Q: A tryptophan sits amid a largely hydrophobic helical stretch of the target, a methyltransferase type 11 domain-containing protein from Candidatus Contendobacter odensis. The binder is an 86-residue minibinder.

The target sequence is: MNTFKKSEPWYATEEIIRKYMTKARPYLCGRMLDAGCGNQRYKEMFKFDDYVGLEVNDRFRPDVVGDLRYMPFKNEEFDSILNNQVLEHIDDTHKVFSEFYRLLKPGGYLCITVPFISRIHEVPHDYWRISEYGIRYLFEKHGFKEIEITNMGGFLTTQAYLWQFWLWERLASNSLSRSIRKPLMWIGNHIFLFLHCIDRDRSTPFNYIAIGKKFSSMV

The starting binder is: SFEDFLKSLLNEDGTLSKAKVKELFDKLNEALDKFEESGDEDAYEDVLEKMFKALVMFGIKGGFSPEDAKKFAKMMKDFFKAHGNM

In silico complex, binder last:
């Protein structure tokens, strides 16, 4: 399931994100769009009738190559949409949310995950760190209801995340430091998951998962 | 034998050899790769042993007494042995 090794810096982060993504399983069903699918790392986690991966970069070989701001699908085509770790890279978040709403059938669900207390990455295409209130505002502004927002981690988790990636990047400069960083990441990933396990803080999360529903005409 | 291990990391003039320290970490990386592929208990014990040696070396280089460096490294080894399958 997790394709990263414990000697790699992404392992604990991926374990944590996958754990929170299980909260989306009941909602991501039917004809499912994976908007910004990348390597489709999370496809196997969900039970869908039909899956469509959309990605702007054709090197990922998605089912459809396209821009999230102008998605080439019909109105109300999908039962559910996943947007995992993508929104922070899109300049016009309102346009993307209006497209999500357009593409969902009534009663359909949108699930997003986004960084909050996280380092800048993918320079210069890293525009947003959106608080839980900003996420709620975007969902409500675009007509979504029954909005559930969950914090991923807190003080201990976020500190471990920040130290892990800082150390990985700093130990890349020569062959000795590259030899040291793999065992250090192995130690670090175990400590990271332990700290997350005992973390009770919810005010300083490194990520959010948010789920919202398109208005249903049912009574 | 631990004293022999420490001597194995030194140049003739008593300074730490960057090449021998790198060799230590290359062997630790090989042990990690083997354990991550197999999940074998013997492979995991090899990782723990090599990691212990690396931690002692860093402690001494950082100015800790050999006794304190070994104490800390033992504590870390015991932690990973107890929690290594988390």

How do the two meet?

A: That residue is the target's Trp186. Binder helices 2, 3 and 4 gather around it and its neighbours, while helix 2 and the binder's tail also reach a loop near the target's N-terminus. All structures and binding effects here are predicted, not measured in a laboratory.

Q: What does Glu36Leu + Gly84Ile do to the binder?

A: This candidate scores below the starting design. Glu36, in helix 2, hydrogen bonds to target Ser7 and the backbone of target Lys6, while the backbone of Gly84, in the tail, bonds to target His190. The candidate has no reliable placement. Leucine cannot make side-chain hydrogen bonds, and isoleucine may crowd the tail, so either could be responsible.

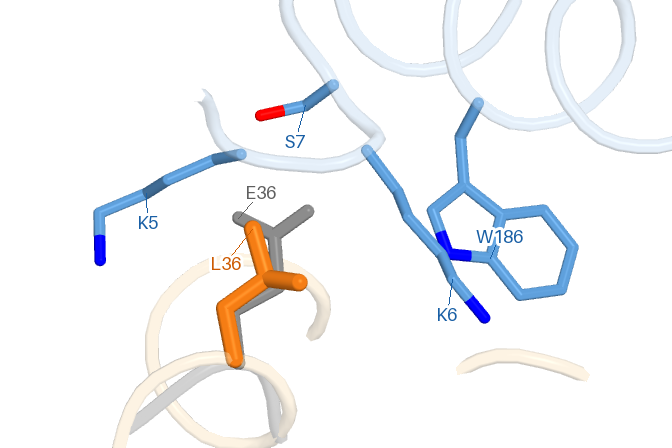
Glu36Leu is overlaid on the earlier pose, with the old side chain gray, the new one orange, and target Lys5, Lys6, Ser7 and Trp186 blue. Only one of the repeated predictions is pictured each time, with dashes for its possible hydrogen bonds; the text goes by what most predictions agree on, which may be fewer bonds.

Q: What about Leu32Val + Glu36Arg?

A: It scores far below the start. Leu32, in helix 2, rests against target Pro183 and Trp186, and the shorter valine may not reach them. Arginine also brings a positive charge toward the lysines of the target loop. Both are inferences, since the new arrangement is uncertain.

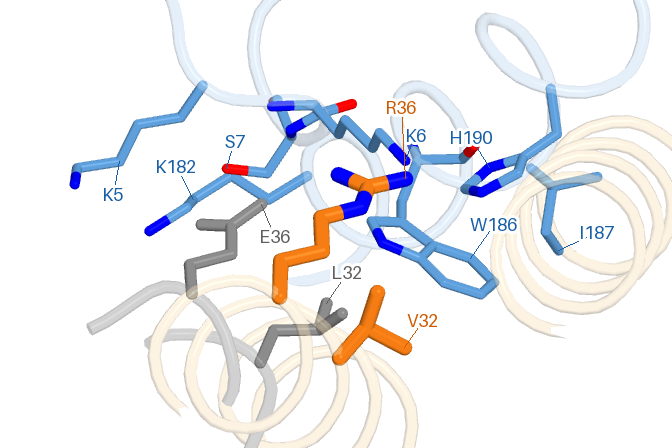
Leu32Val + Glu36Arg is overlaid on the earlier pose near target Lys6, Ser7, Lys182 and Trp186.

Q: And Glu36Ala + Phe80Trp?

A: This pair also scores far below the start. Phe80, in helix 4, nestles among target Trp186, Ile187 and His190. No dependable complex emerges, but tryptophan may be too large for that space, and alanine gives up the glutamate's hydrogen bonds.

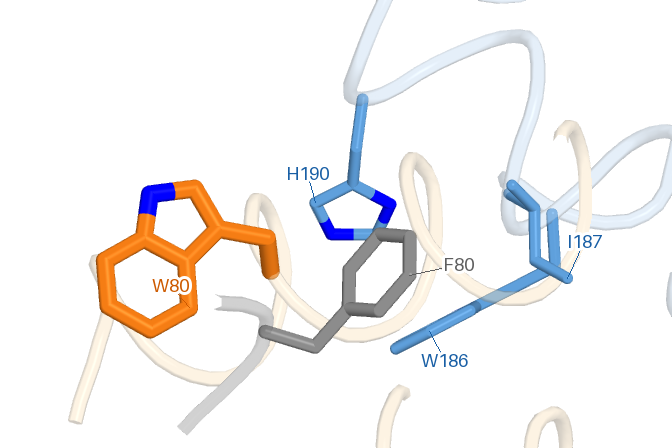
Phe80Trp is overlaid on the earlier pose beside target Trp186, Ile187 and His190.

Q: How does Lys22Gln + Lys74Thr fare?

A: It scores above the start and becomes the running best. Lys22, in helix 2, lies against target Ser175 and Leu176. Gln22 still touches that leucine and adds hydrogen bonds to its backbone and to target Ser175 and Ser179. Position 74, in helix 4, has no lasting contact either way. Elsewhere, the backbone of binder Gly84 gains a bond to target Lys6, and binder Asp26 loses its bond to target Ser179. A neutral amide plausibly suits these serines, though the two replacements are not tested apart.

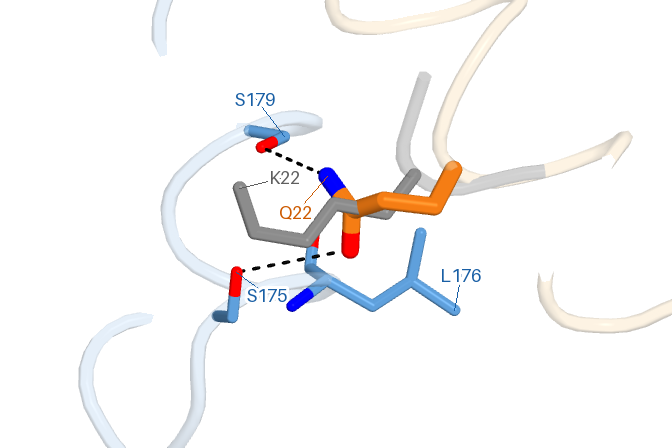
Lys22Gln appears with target Ser175, Leu176 and Ser179.

Q: With both carried forward, what does Phe25Asn + Met86Gln do?

A: The candidate scores far below the running best. Phe25, in helix 2, covers target Ser179, Ile180 and Pro183, whereas the terminal Met86 has no stable partner at this stage. The new contacts are unresolved, but a small polar asparagine seems a poor cover for that mostly nonpolar patch.

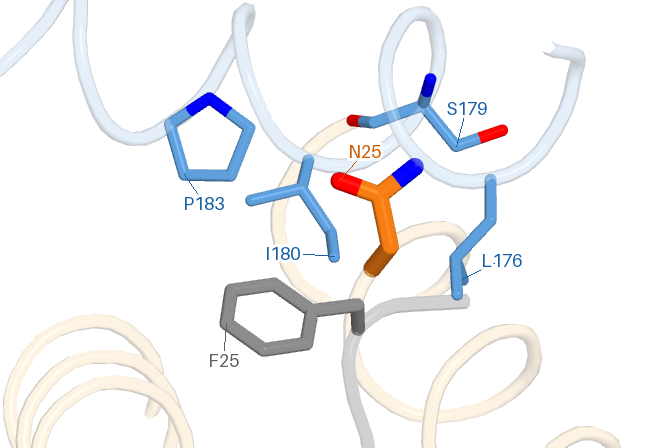
Phe25Asn is shown beside target Leu176, Ser179, Ile180 and Pro183.

Q: What happens with Leu32Val + Asp46Glu?

A: It scores far below the running best. Leu32 here touches target Lys182, Pro183 and Trp186, while Asp46, in helix 3, has no regular contact. The candidate cannot be placed with confidence. Valine at 32 now features in two large losses, which suggests that leucine's reach matters without isolating it.

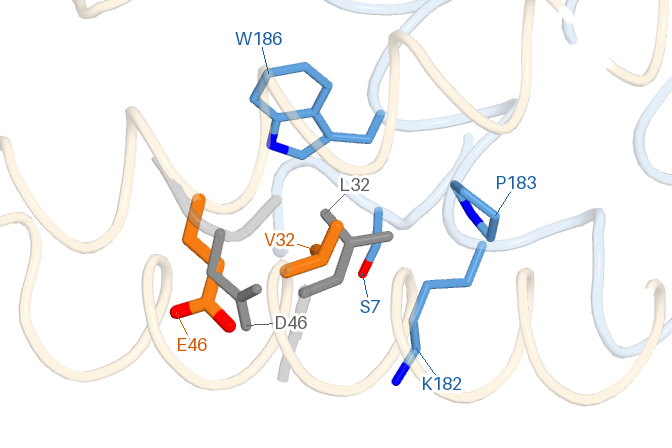
Leu32Val + Asp46Glu is drawn with target Ser7, Lys182, Pro183 and Trp186.

Q: And Asn29Gly + Glu36Pro?

A: That scores far below the running best too. Asn29 hydrogen bonds to the backbone of target Ser179 and leans on target Lys182, while Glu36 touches target Lys5 and bonds to target Ser7. The resulting pose is unclear. Both polar side chains are gone, and glycine and proline could also destabilize helix 2, where both positions lie.

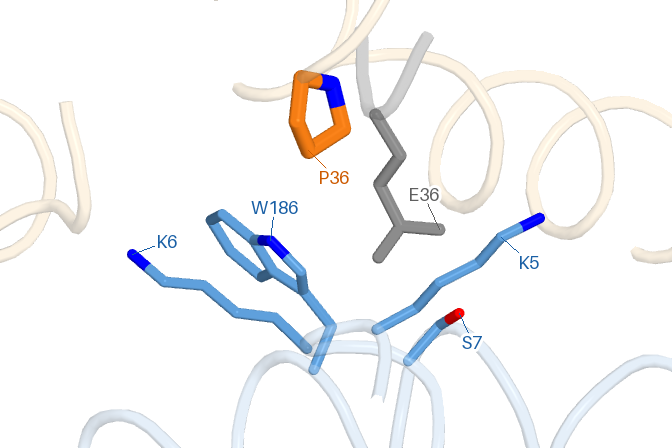
Glu36Pro is overlaid on the earlier pose near target Lys5, Lys6, Ser7 and Trp186.

Q: Where does Asp33Ala + Phe79Trp land?

A: It scores below the running best. Asp33, in helix 2, forms a salt bridge with target Lys182, and Phe79, in helix 4, meets target Phe194. Alanine cannot keep the charge pair, and tryptophan may fit less neatly, but there is no trustworthy pose to check either idea against.

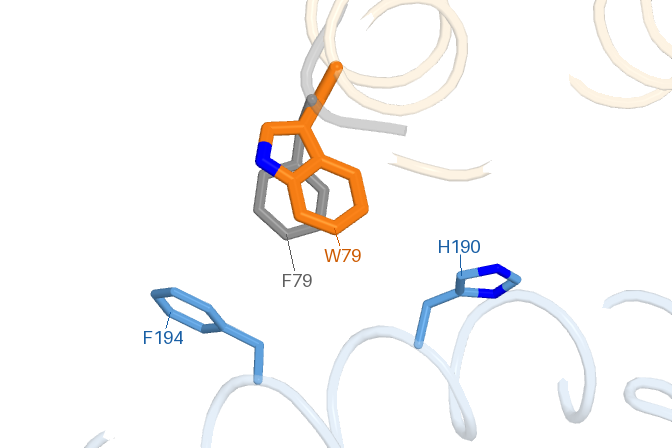
Phe79Trp appears with target His190 and Phe194.

Q: How about Glu36Gln + Phe58Ile?

A: Together they score far below the running best. Phe58, in helix 3, presses against target Ile180, which the shorter, branched isoleucine might miss. Glutamine could still bond to target Ser7, but lacks a negative charge to complement the nearby target lysines. The candidate's position is too uncertain to confirm this.

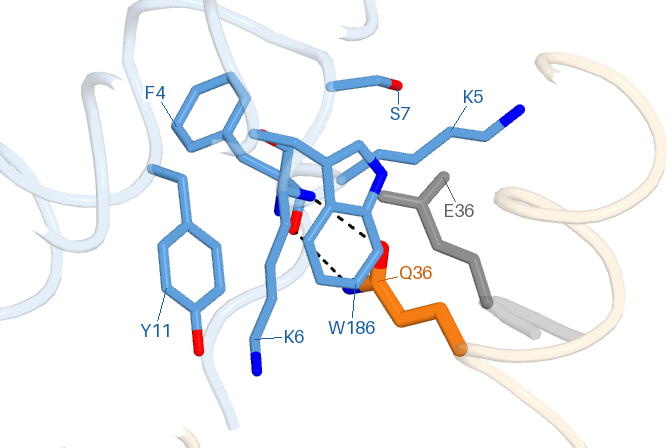
Glu36Gln is shown with target residues including Lys5, Lys6, Ser7 and Tyr11.

Q: What comes of Phe58Met + Phe80Gln?

A: It scores far below the running best. The binder gives up one ring against target Ile180 and another against target Trp186, Ile187 and His190, and finds no convincing placement. Flexible methionine and polar glutamine probably replace those broad nonpolar faces poorly.

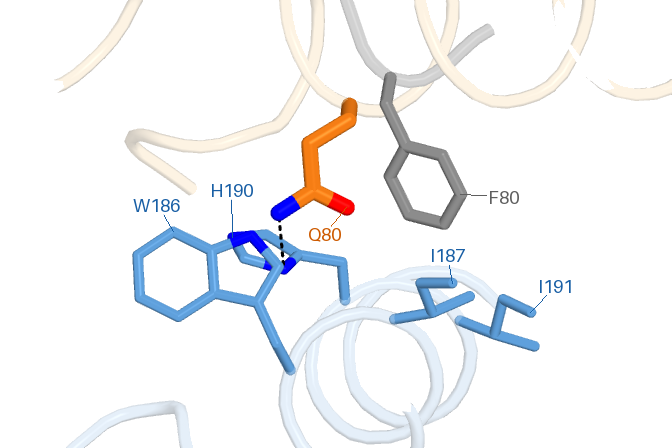
Phe80Gln is drawn beside target Trp186, Ile187, His190 and Ile191.

Q: And Leu48Phe + Phe58Arg?

A: This candidate scores far below the running best. Leu48, in helix 3, only grazes target Trp186, and a larger ring there might disturb the binder's own packing. Arginine would put a charge where Phe58 meets the nonpolar target Ile180. Neither new side chain can be located reliably against the target.

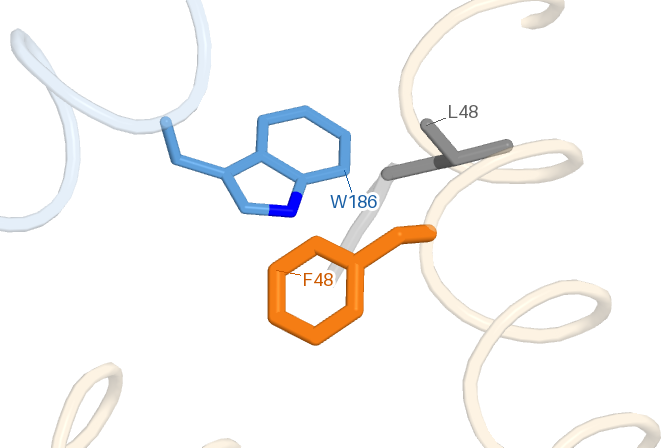
Leu48Phe is overlaid on the earlier pose next to target Trp186.

Q: What does Asn29Asp + Phe58Met give?

A: Again the pair scores far below the running best. The amide of Asn29 can donate a hydrogen bond to the backbone of target Ser179, which charged aspartate cannot do. Methionine also removes the ring beside target Ile180. With the docking in doubt, either explanation remains possible.

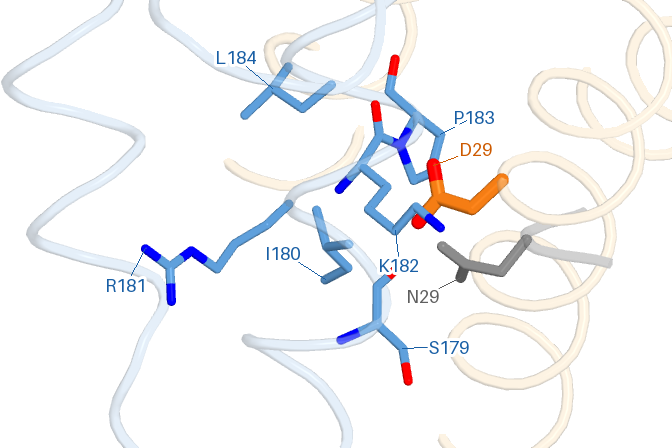
Asn29Asp is overlaid on the earlier pose along target Ser179 through Leu184.

Q: How does Leu28Met + Phe35Ile compare?

A: It scores far below the running best. Both sit in helix 2, where Leu28 touches target Pro183 and Phe35 has no persistent target partner. No clear binding mode is predicted, and the old contacts do little to explain so large a drop.

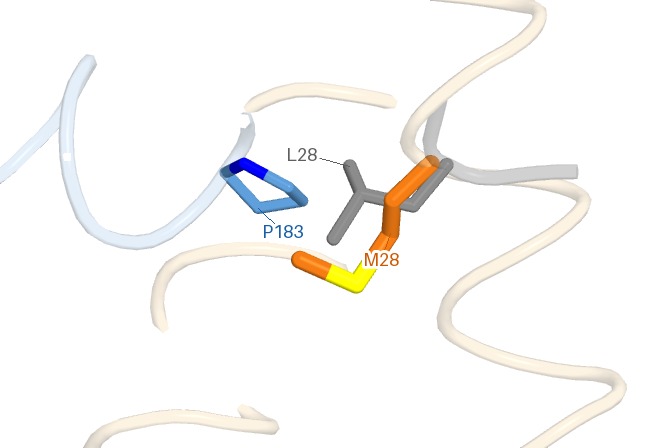
Leu28Met appears beside target Pro183.

Q: What about Phe58Trp + Gly84Ala?

A: This one scores far above the running best and takes its place. Trp58 keeps the contact with target Ile180 and extends to target Leu184. Ala84 retains the backbone hydrogen bond to target Lys6 but not the one to target His190. Nearby, binder Phe79, His83 and Met86 gain contacts with target His190, Phe194 and Leu193, respectively. In exchange, binder Gln22 loses its bonds to target Ser175 and Leu176, and binder Phe25 leaves target Ser179.

A broad aromatic face at 58 seems to suit this nonpolar patch, consistent with the losses involving isoleucine, methionine and arginine. Alanine may also help settle the tail, so neither replacement gets sole credit.

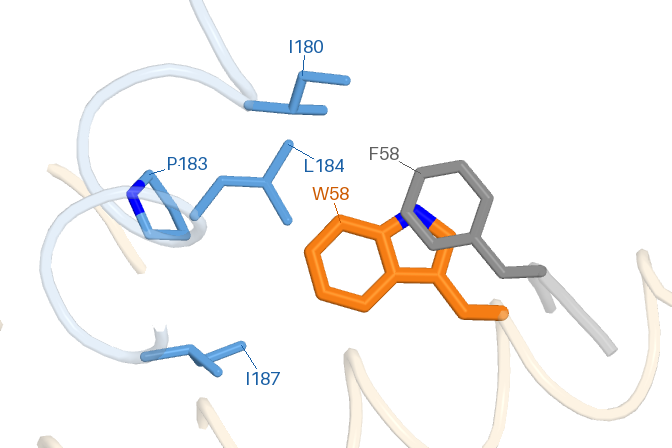
Phe58Trp is shown with target Ile180, Pro183, Leu184 and Ile187.

Q: Building on that, what does Lys20Ser + Lys77Ile do?

A: It scores above the running best, and both replacements are kept. Neither position 20, in helix 2, nor 77, in helix 4, holds a target contact before or after. Binder Phe25 picks up target Ser179 and Pro183, while binder Tyr44 leaves target Trp186 and the backbone of binder Met86 loses a bond to target Lys6. These shifts do not clearly explain the gain.

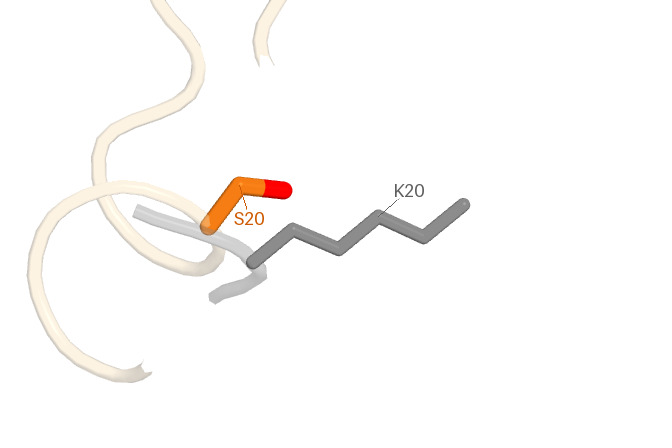
Lys20Ser is shown with no target residue close enough to draw.

Q: And Asp26Glu + Phe79Tyr?

A: The pair scores far below the running best. Asp26, in helix 2, just brushes target Ser179, and Glu26 has no consistent contact. Phe79 touches target His190 and Phe194, but Tyr79 keeps only the latter. Binder Leu55 gains target Ile187, yet binder His83 parts from target Phe194, and hydrogen bonds disappear from binder Gln22 to target Ser179 and from binder Glu36 to the target Ser7 backbone. The added hydroxyl or the longer acid may unsettle the wider fit.

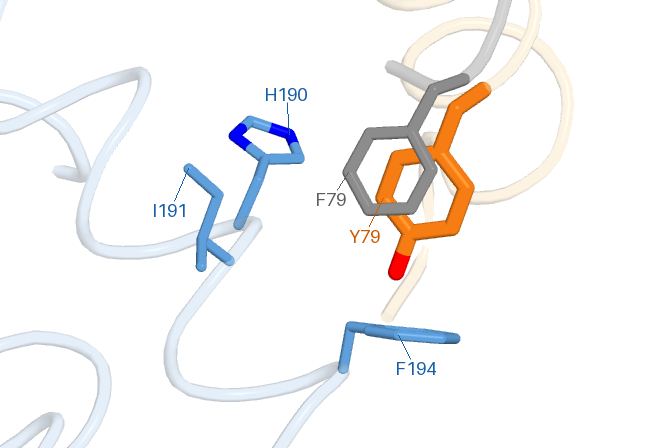
Phe79Tyr appears with target His190, Ile191 and Phe194.

Q: How does Asp26Glu + Glu36Gly turn out?

A: It scores far below the running best. Glu26 again loses the light touch on target Ser179. Gly36 gives up the hydrogen bonds to target Ser7 and scarcely reaches target Lys5. The binder shifts, its Gln22 losing the bond to target Ser179 and its Met86 losing target Phe194. Glu36 plausibly anchors the binder to the loop, although Glu26, present in both of these losses, may contribute.

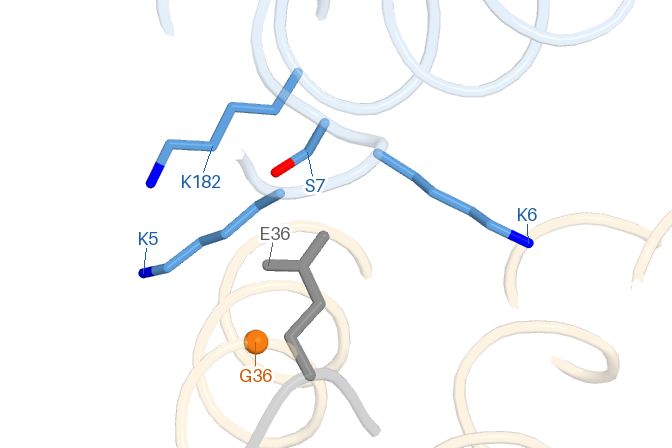
Glu36Gly is drawn with target Lys5, Lys6, Ser7 and Lys182.

Q: Which design is best overall?

A: The one carrying Lys20Ser + Lys22Gln + Phe58Trp + Lys74Thr + Lys77Ile + Gly84Ala. It scores far above the start, and its interface is predicted with confidence.

Its sequence is: SFEDFLKSLLNEDGTLSKASVQELFDKLNEALDKFEESGDEDAYEDVLEKMFKALVMWGIKGGFSPEDAKKFATMMIDFFKAHANM

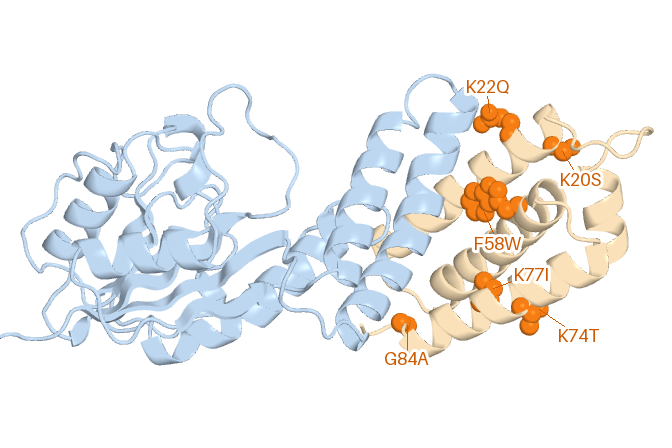
The whole final complex shows the target in pale blue and the binder in pale orange, with side chains that differ from the start as orange spheres.

Q: So what does this target want from a binder?

A: The predictions favor broad nonpolar cover along the target's helical stretch. In the final design, binder Phe25 and Trp58 meet target Ile180, with Trp58 now also touching target Ile187. Binder Leu28, Leu32, Val47 and Met51 cover target Pro183 and Trp186 between them, and binder Phe80 fits among target Trp186, Ile187 and His190. Binder Phe79, His83 and Met86 gather around target Phe194.

Around that core, they favor matched polar partners: amides at binder 22 and 29 for target Ser179, an aspartate at 33 for target Lys182, a glutamate at 36 for the target loop at Ser7, and a small residue at 84 whose backbone reaches target Lys6.

They disfavor candidates that replace binder Glu36, shorten Leu32, lengthen Asp26, remove the rings at 25, 58 or 80, or enlarge those at 79 or 80. Because the replacements all come in pairs, each preference for a single position remains an inference.